The target is the bacterial large ribosomal subunit protein bL21: MYAIVSIGGQQFKVEKERKIFVNRLKAKEGSTVDFDQVLMIDNDGEVKIGTPVIEGAKVTAKVLSHLKGDKVIVFKKKRRKGYRKKNGHRQYLSQIQIENIEG

The starting binder is a nanobody, numbered sequentially along its chain: QVQLQESGGGLVQAGGSLRLSCAASGTSDRVFLMGWYRQAPGKERELVASILSDGRINYADSVKGRFTISRDNAKNTVYLQMNSLKPEDTAVYYCAVLYEIVEEPGRFHLYWGQGTQVTVSS

This is the structural model for those sequences.
Amino acid sequence: MYAIVSIGGQQFKVEKERKIFVNRLKAKEGSTVDFDQVLMIDNDGEVKIGTPVIEGAKVTAKVLSHLKGDKVIVFKKKRRKGYRKKNGHRQYLSQIQIENIEG
Amino acid sequence: QVQLQESGGGLVQAGGSLRLSCAASGTSDRVFLMGWYRQAPGKERELVASILSDGRINYADSVKGRFTISRDNAKNTVYLQMNSLKPEDTAVYYCAVLYEIVEEPGRFHLYWGQGTQVTVSS
Repeated sequence: MYAIVSIGGQQFKVEKERKIFVNRLKAKEGSTVDFDQVLMIDNDGEVKIGTPVIEGAKVTAKVLSHLKGDKVIVFKKKRRKGYRKKNGHRQYLSQIQIENIEG
Repeated sequence: QVQLQESGGGLVQAGGSLRLSCAASGTSDRVFLMGWYRQAPGKERELVASILSDGRINYADSVKGRFTISRDNAKNTVYLQMNSLKPEDTAVYYCAVLYEIVEEPGRFHLYWGQGTQVTVSS
């Protein structure tokens, strides 16, 4: 069973117990959050698709941590030492663990 | 960037047929789902038909037996054959494409077309 859910303007394929990184959430670490922008649920071949969302569906997740991700998007040759690996914007992220998919 | 080119809408008499097409381009990401949605005046946008990358197809109950969705993978094009059209099928029809990001599996992008008007006269 999996769902495709919109979180922070991005869409994710999620399964129960999976950990994912999303754009920084306002909820505190350790709290539970619900996401109701569920676009699709595939329950072992029984597919529901939203219009654009499935009414009454939700994904429940626990906020594990908040972090300031330092995404280094640099053209890097392994044979050259001394190149800085930091480039681009920092991303503010939250790690969440999927607890439940209802719908 | 990503572009969805819709065509095939128009005015048709009840009982008639139309074929919509939507060509998707502008990315190397993998097509996960292509579909057609519609919005009539004063109503919410609703699913008409969708096709998953694994070939599974879904239809709204109101169009089953009358509409057929199909896909040409080589052209990244989705079609909607609409037969036995009724006045209640009158709406703006939108193409939607859900891509899975090749470099970030499990991440997706949803894109919408501009919409094409279908008007079914009685």

All structures and binding changes here are computed predictions, not laboratory measurements.

Consider G106I with F108I, both in the binder's CDR3. Does the pair raise, lower or preserve predicted binding? It lowers it, and the starting design remains the current lead. G106 and F108 make backbone hydrogen bonds with target K13 and Q11, and F108 rests against target I4 and K13. The variant cannot be placed reliably; perhaps a branched isoleucine disturbs that backbone pairing.

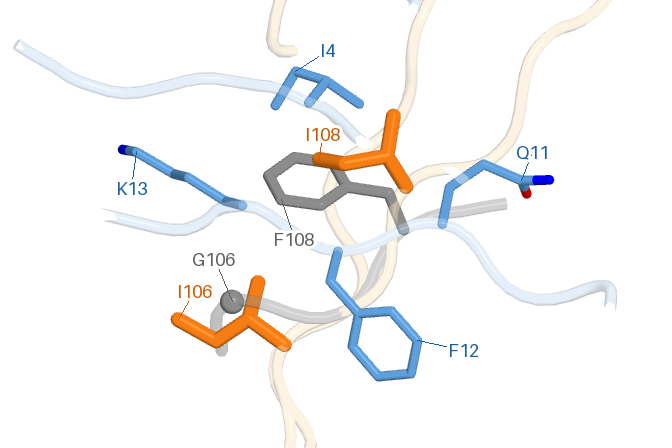
F108I and G106I near target I4, Q11, F12 and K13, with old side chains gray, new ones orange and target residues blue. In every panel, a dashed line is a polar contact in that particular model; some don't hold up in repeat predictions, and the text doesn't count them.

Claim: the CDR2 variant N58V and the current lead bind about equally. True or false? False; the variant is predicted to bind better and becomes the current lead. Asparagine only grazes target V47 and I49, whereas valine packs against both. A nonpolar side chain probably suits these greasy neighbors better than an amide.

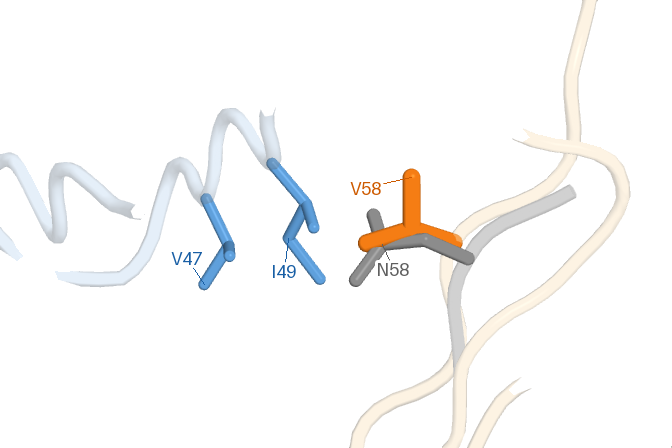
N58V beside target V47 and I49.

For R56Y in CDR2 with G106K, which way does predicted binding move? Sharply downward, so neither is kept. Binder R56 forms a salt bridge with target D42, which tyrosine cannot replace, and lysine at 106 could bring positive charge near target K13. Either might matter, but the modelled complex is too uncertain to tell.

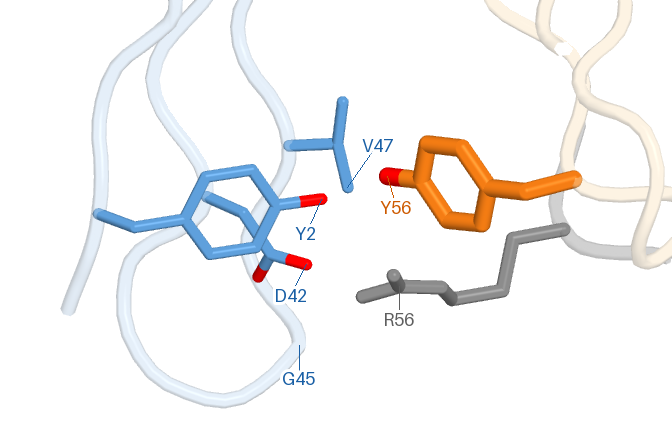
R56Y with target Y2, D42, G45 and V47.

Does L52S in CDR2, together with R107G in CDR3, hurt the binder? Yes, predicted binding falls steeply, and the current lead stands. Binder L52 lies against target M40 and V47, and R107 against target Q10 and F12. Both substitutions strip away packing surface, which may be why no dependable binding arrangement emerges.

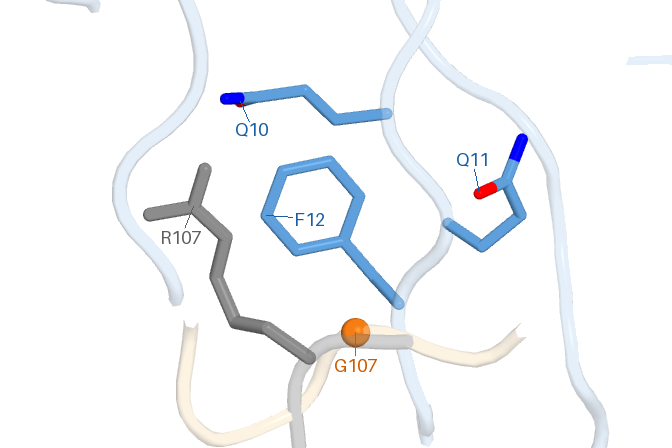
R107G with target Q10, Q11 and F12.

Consider R56L with F108T. Is predicted binding raised, lowered or preserved? It is greatly lowered, and the pair is dropped. Leucine lacks the charge to pair with target D42, and threonine offers target I4 and K13 much less surface than phenylalanine. The variant's position is uncertain, and the blame cannot be divided.

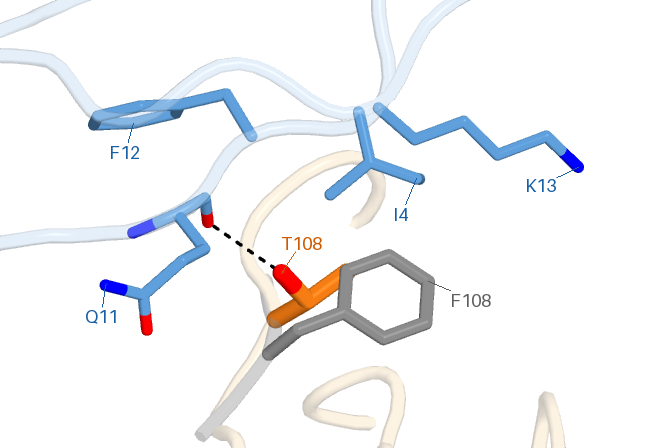
F108T with target I4, Q11, F12 and K13.

Claim: V58N with R107L binds about as well as the current lead. True or false? False; it is predicted to bind worse and is set aside. Leucine touches target Q10 and F12, as arginine does, but the restored asparagine keeps only target I49 and lets go of V47. Undoing the earlier gain at 58 could be explanation enough.

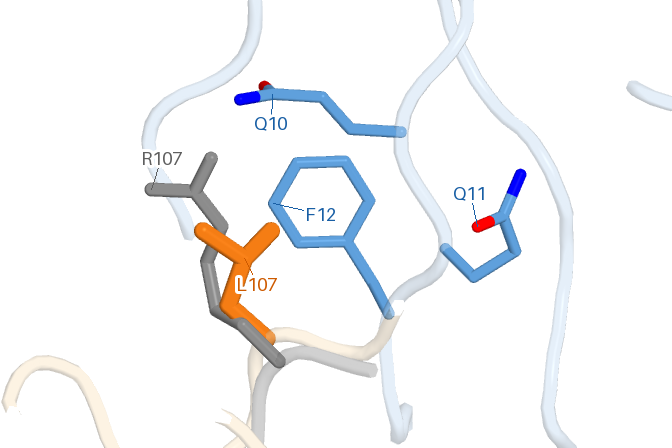
R107L with target Q10, Q11 and F12.

With S50G and R56L, both in CDR2, what direction does predicted binding take? Downward, so the current lead stays. Glycine gives up serine's faint touch on target I49. Leucine still meets target V47, but the salt bridge to D42 is gone. A new contact between binder F108 and target F12 apparently fails to compensate.

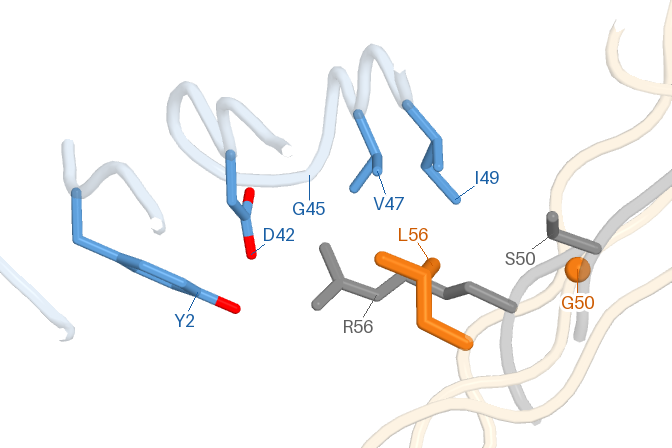
R56L and S50G with target Y2, D42, G45, V47 and I49.

Does F32M in CDR1, with L98Y in CDR3, hurt binding? Yes, severely in the prediction, and both are discarded. Binder F32 covers target Y2, I4 and M40, and L98 also meets I4. Losing one ring and adding another may spoil the fit on this hydrophobic patch, though the variant yields no trustworthy arrangement to inspect.

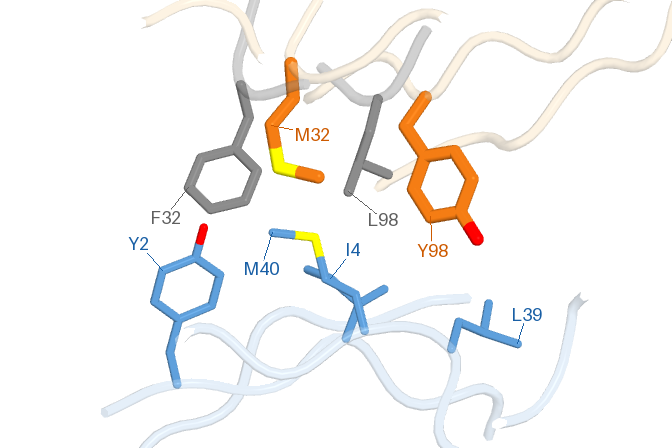
F32M and L98Y with target Y2, I4, L39 and M40.

Consider S50R with L110Y in CDR3. Does predicted binding rise, fall or hold? It falls a long way, leaving the current lead in place. Binder S50 just brushes target I49, and L110 brushes target Q11 and P52. The larger replacements cannot be positioned with confidence, a hint that light contact need not mean spare room.

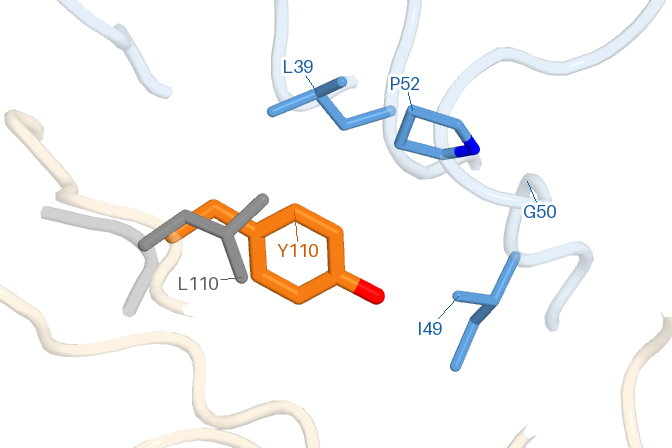
L110Y with target L39, I49, G50 and P52.

Claim: G106N and the current lead bind about equally. True or false? True, as predicted, so glycine stays. Asparagine preserves the backbone hydrogen bond with target K13 and adds some packing against it, without clear benefit. The position can evidently accept a side chain.

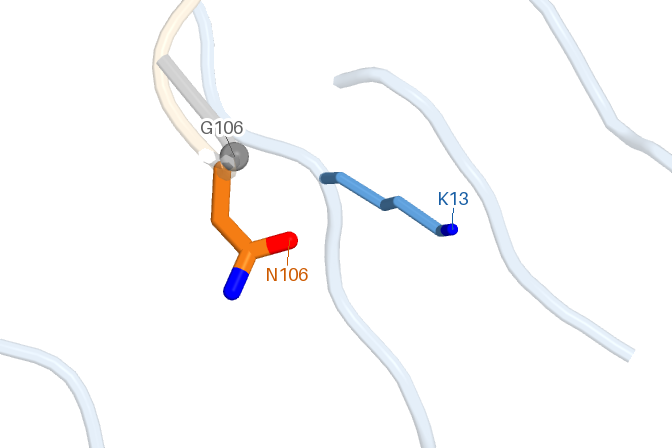
G106N beside target K13.

For R107K with F108M, which way does predicted binding go? Strongly upward, and this becomes the current lead. Lysine keeps target Q10 but leaves F12, and binder L33 loses target I49. Methionine retains the backbone bond to target Q11 and extends the packing from I4 and K13 to Q11 and F12. Its flexible chain may follow this strand better than a ring, although the step does not separate the two substitutions.

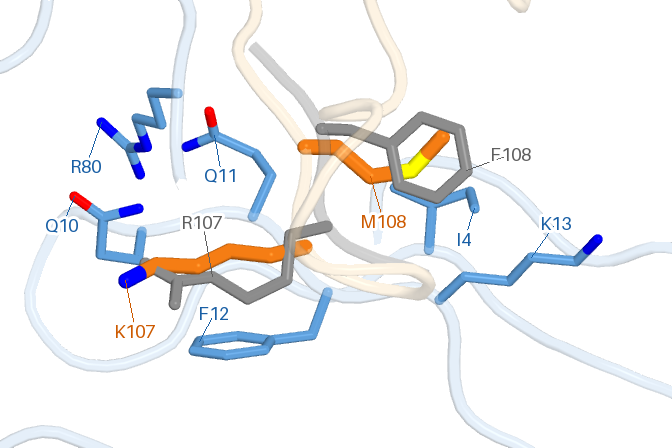
F108M and R107K with target I4, Q10, Q11, F12, K13 and R80.

Does K107H hurt the binder? No, predicted binding is essentially unchanged, and lysine is retained. Histidine trades contact with target Q10 for contact with F12, suggesting that a full positive charge is not essential here.

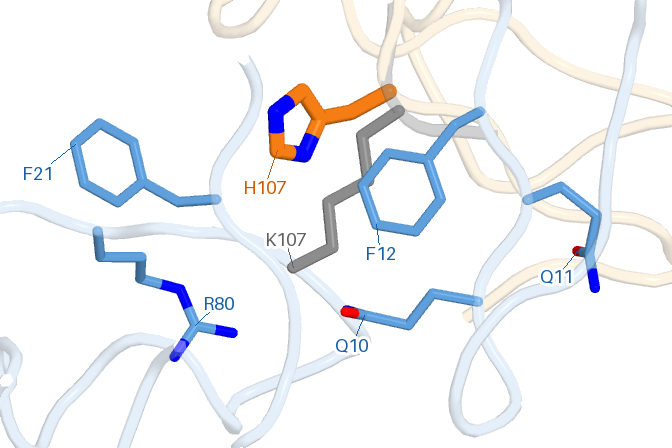
K107H with target Q10, Q11, F12, F21 and R80.

Consider S50R with G106S. Do they raise, lower or preserve predicted binding? They lower it heavily and are not kept. Serine's light touch on target I49 and glycine's bond to target K13 give way to an unresolved complex. Since 106 tolerates asparagine and both S50R variants fare badly, a long, charged arginine beside I49 is the likelier cause.

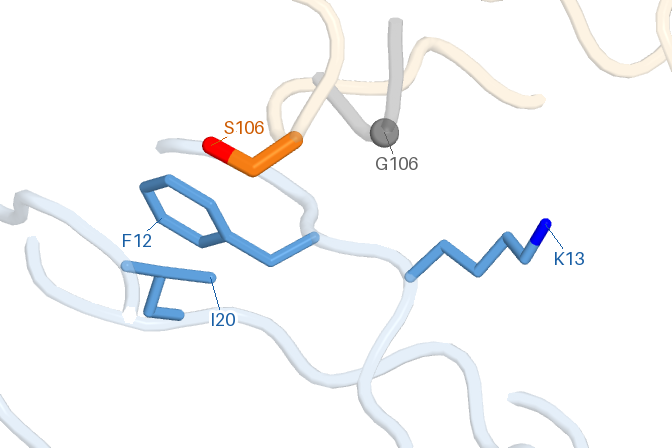
G106S with target F12, K13 and I20.

Claim: S50V with G106Y binds about as well as the current lead. True or false? False; it is predicted to bind better and takes over as the current lead. Valine packs on target I49, which serine hardly reaches. Tyrosine keeps the backbone bond to target K13 and adds contact with F12 and I20, while binder E100 gains a salt bridge to K13. Both substitutions cover hydrophobic surface, so either or both may contribute.

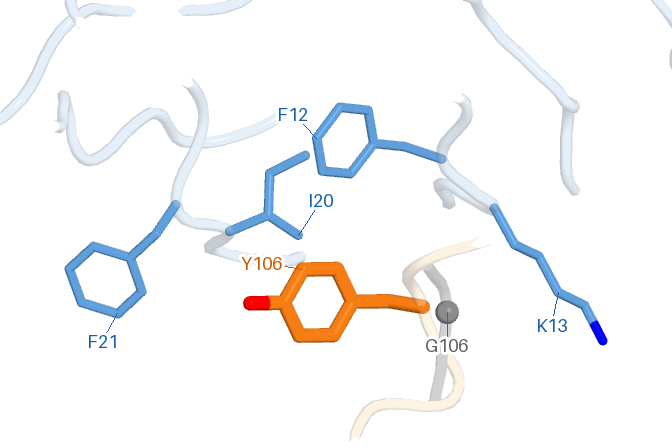
G106Y with target F12, K13, I20 and F21.

For V50Y, in which direction does predicted binding change? Steeply downward, so valine stays. Tyrosine reaches target V47 as well as I49, but binder V58 loses target I49, framework Y37 loses target P52, and binder M108 loses its hydrogen bond to the backbone of target Q10. The bulky ring seems to pry its neighbors off the target.

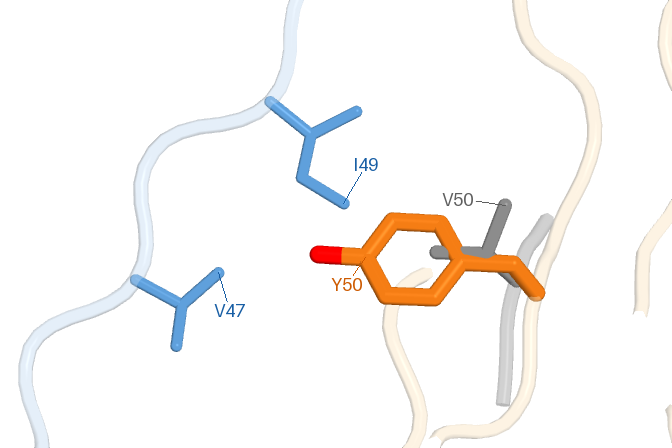
V50Y beside target V47 and I49.

Does F32H with V50P hurt binding? Yes, the prediction is weaker, and the current lead holds. Histidine hydrogen-bonds to target Y2 but abandons the packing on M40. Proline still meets target I49, and binder L33 regains it. However, binder Y37 loses both target P52 and its bond to the backbone of target G50, and binder L98 leaves target Q11. Proline may distort its strand, though the polar histidine could share the blame.

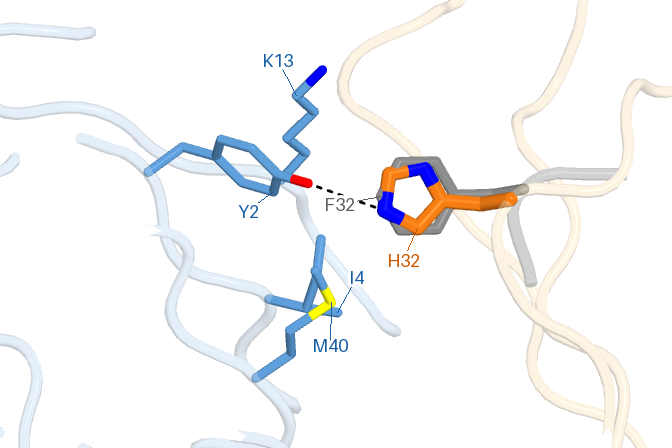
F32H with target Y2, I4, K13 and M40.

Consider E103D in CDR3. Does it raise, lower or preserve predicted binding? It preserves it, and glutamate stays. Neither acid makes lasting contact with the target, so shortening the side chain probably changes little at the interface.

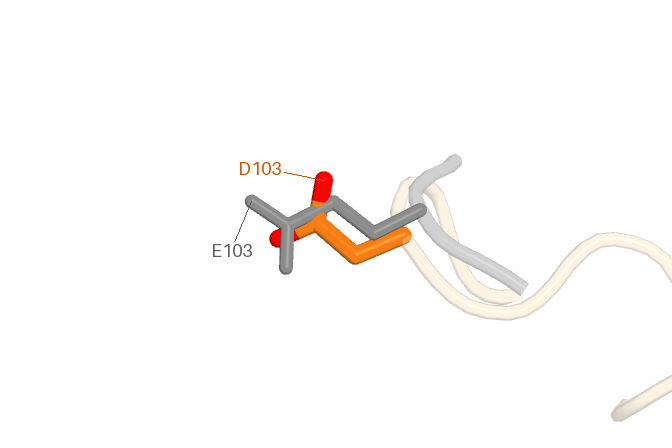
E103D, with no target residue close enough to be drawn.

The best design overall carries S50V, N58V, G106Y, R107K and F108M. It is predicted to bind far better than the starting nanobody, with moderate confidence in the modelled interface.

Its sequence is: QVQLQESGGGLVQAGGSLRLSCAASGTSDRVFLMGWYRQAPGKERELVAVILSDGRIVYADSVKGRFTISRDNAKNTVYLQMNSLKPEDTAVYYCAVLYEIVEEPYKMHLYWGQGTQVTVSS

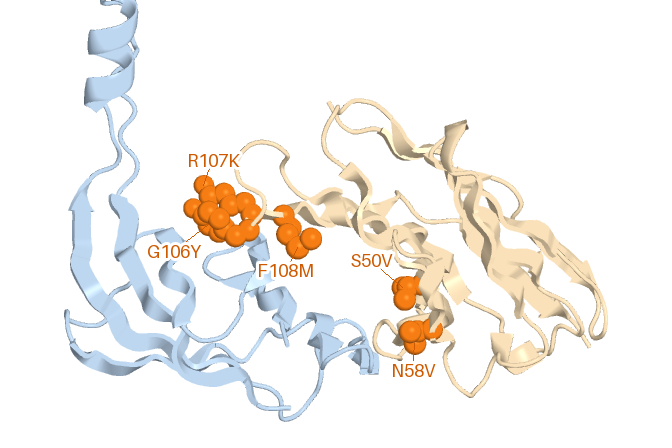
The final complex, target pale blue and binder pale orange, with side chains that differ from the start as orange spheres.

What, then, does this target want? The predictions favor a CDR3 that pairs its backbone with the target strand from Q10 to K13 and covers the nearby hydrophobic surface. In the best design, binder M108 spans target I4 and Q11 to K13, Y106 reaches target F12 and I20, and E100 pairs with target K13. Binder position 107 accepts lysine or histidine.

Around target I49, the predictions favor compact nonpolar side chains, with valine at binder positions 50 and 58. They also support keeping the binder's aromatic F32 on target Y2 and M40, its nonpolar L52 on M40 and L98 on I4, and its positive R56 opposite target D42, though these were only changed in pairs. Framework Y37, L47 and W112, never varied, cover the target from I49 to P52.

The predictions argue against bulk at binder position 50 and, less directly, against charge or proline there, isoleucine or threonine at 108, and any new contact that costs the surrounding packing and backbone hydrogen bonds.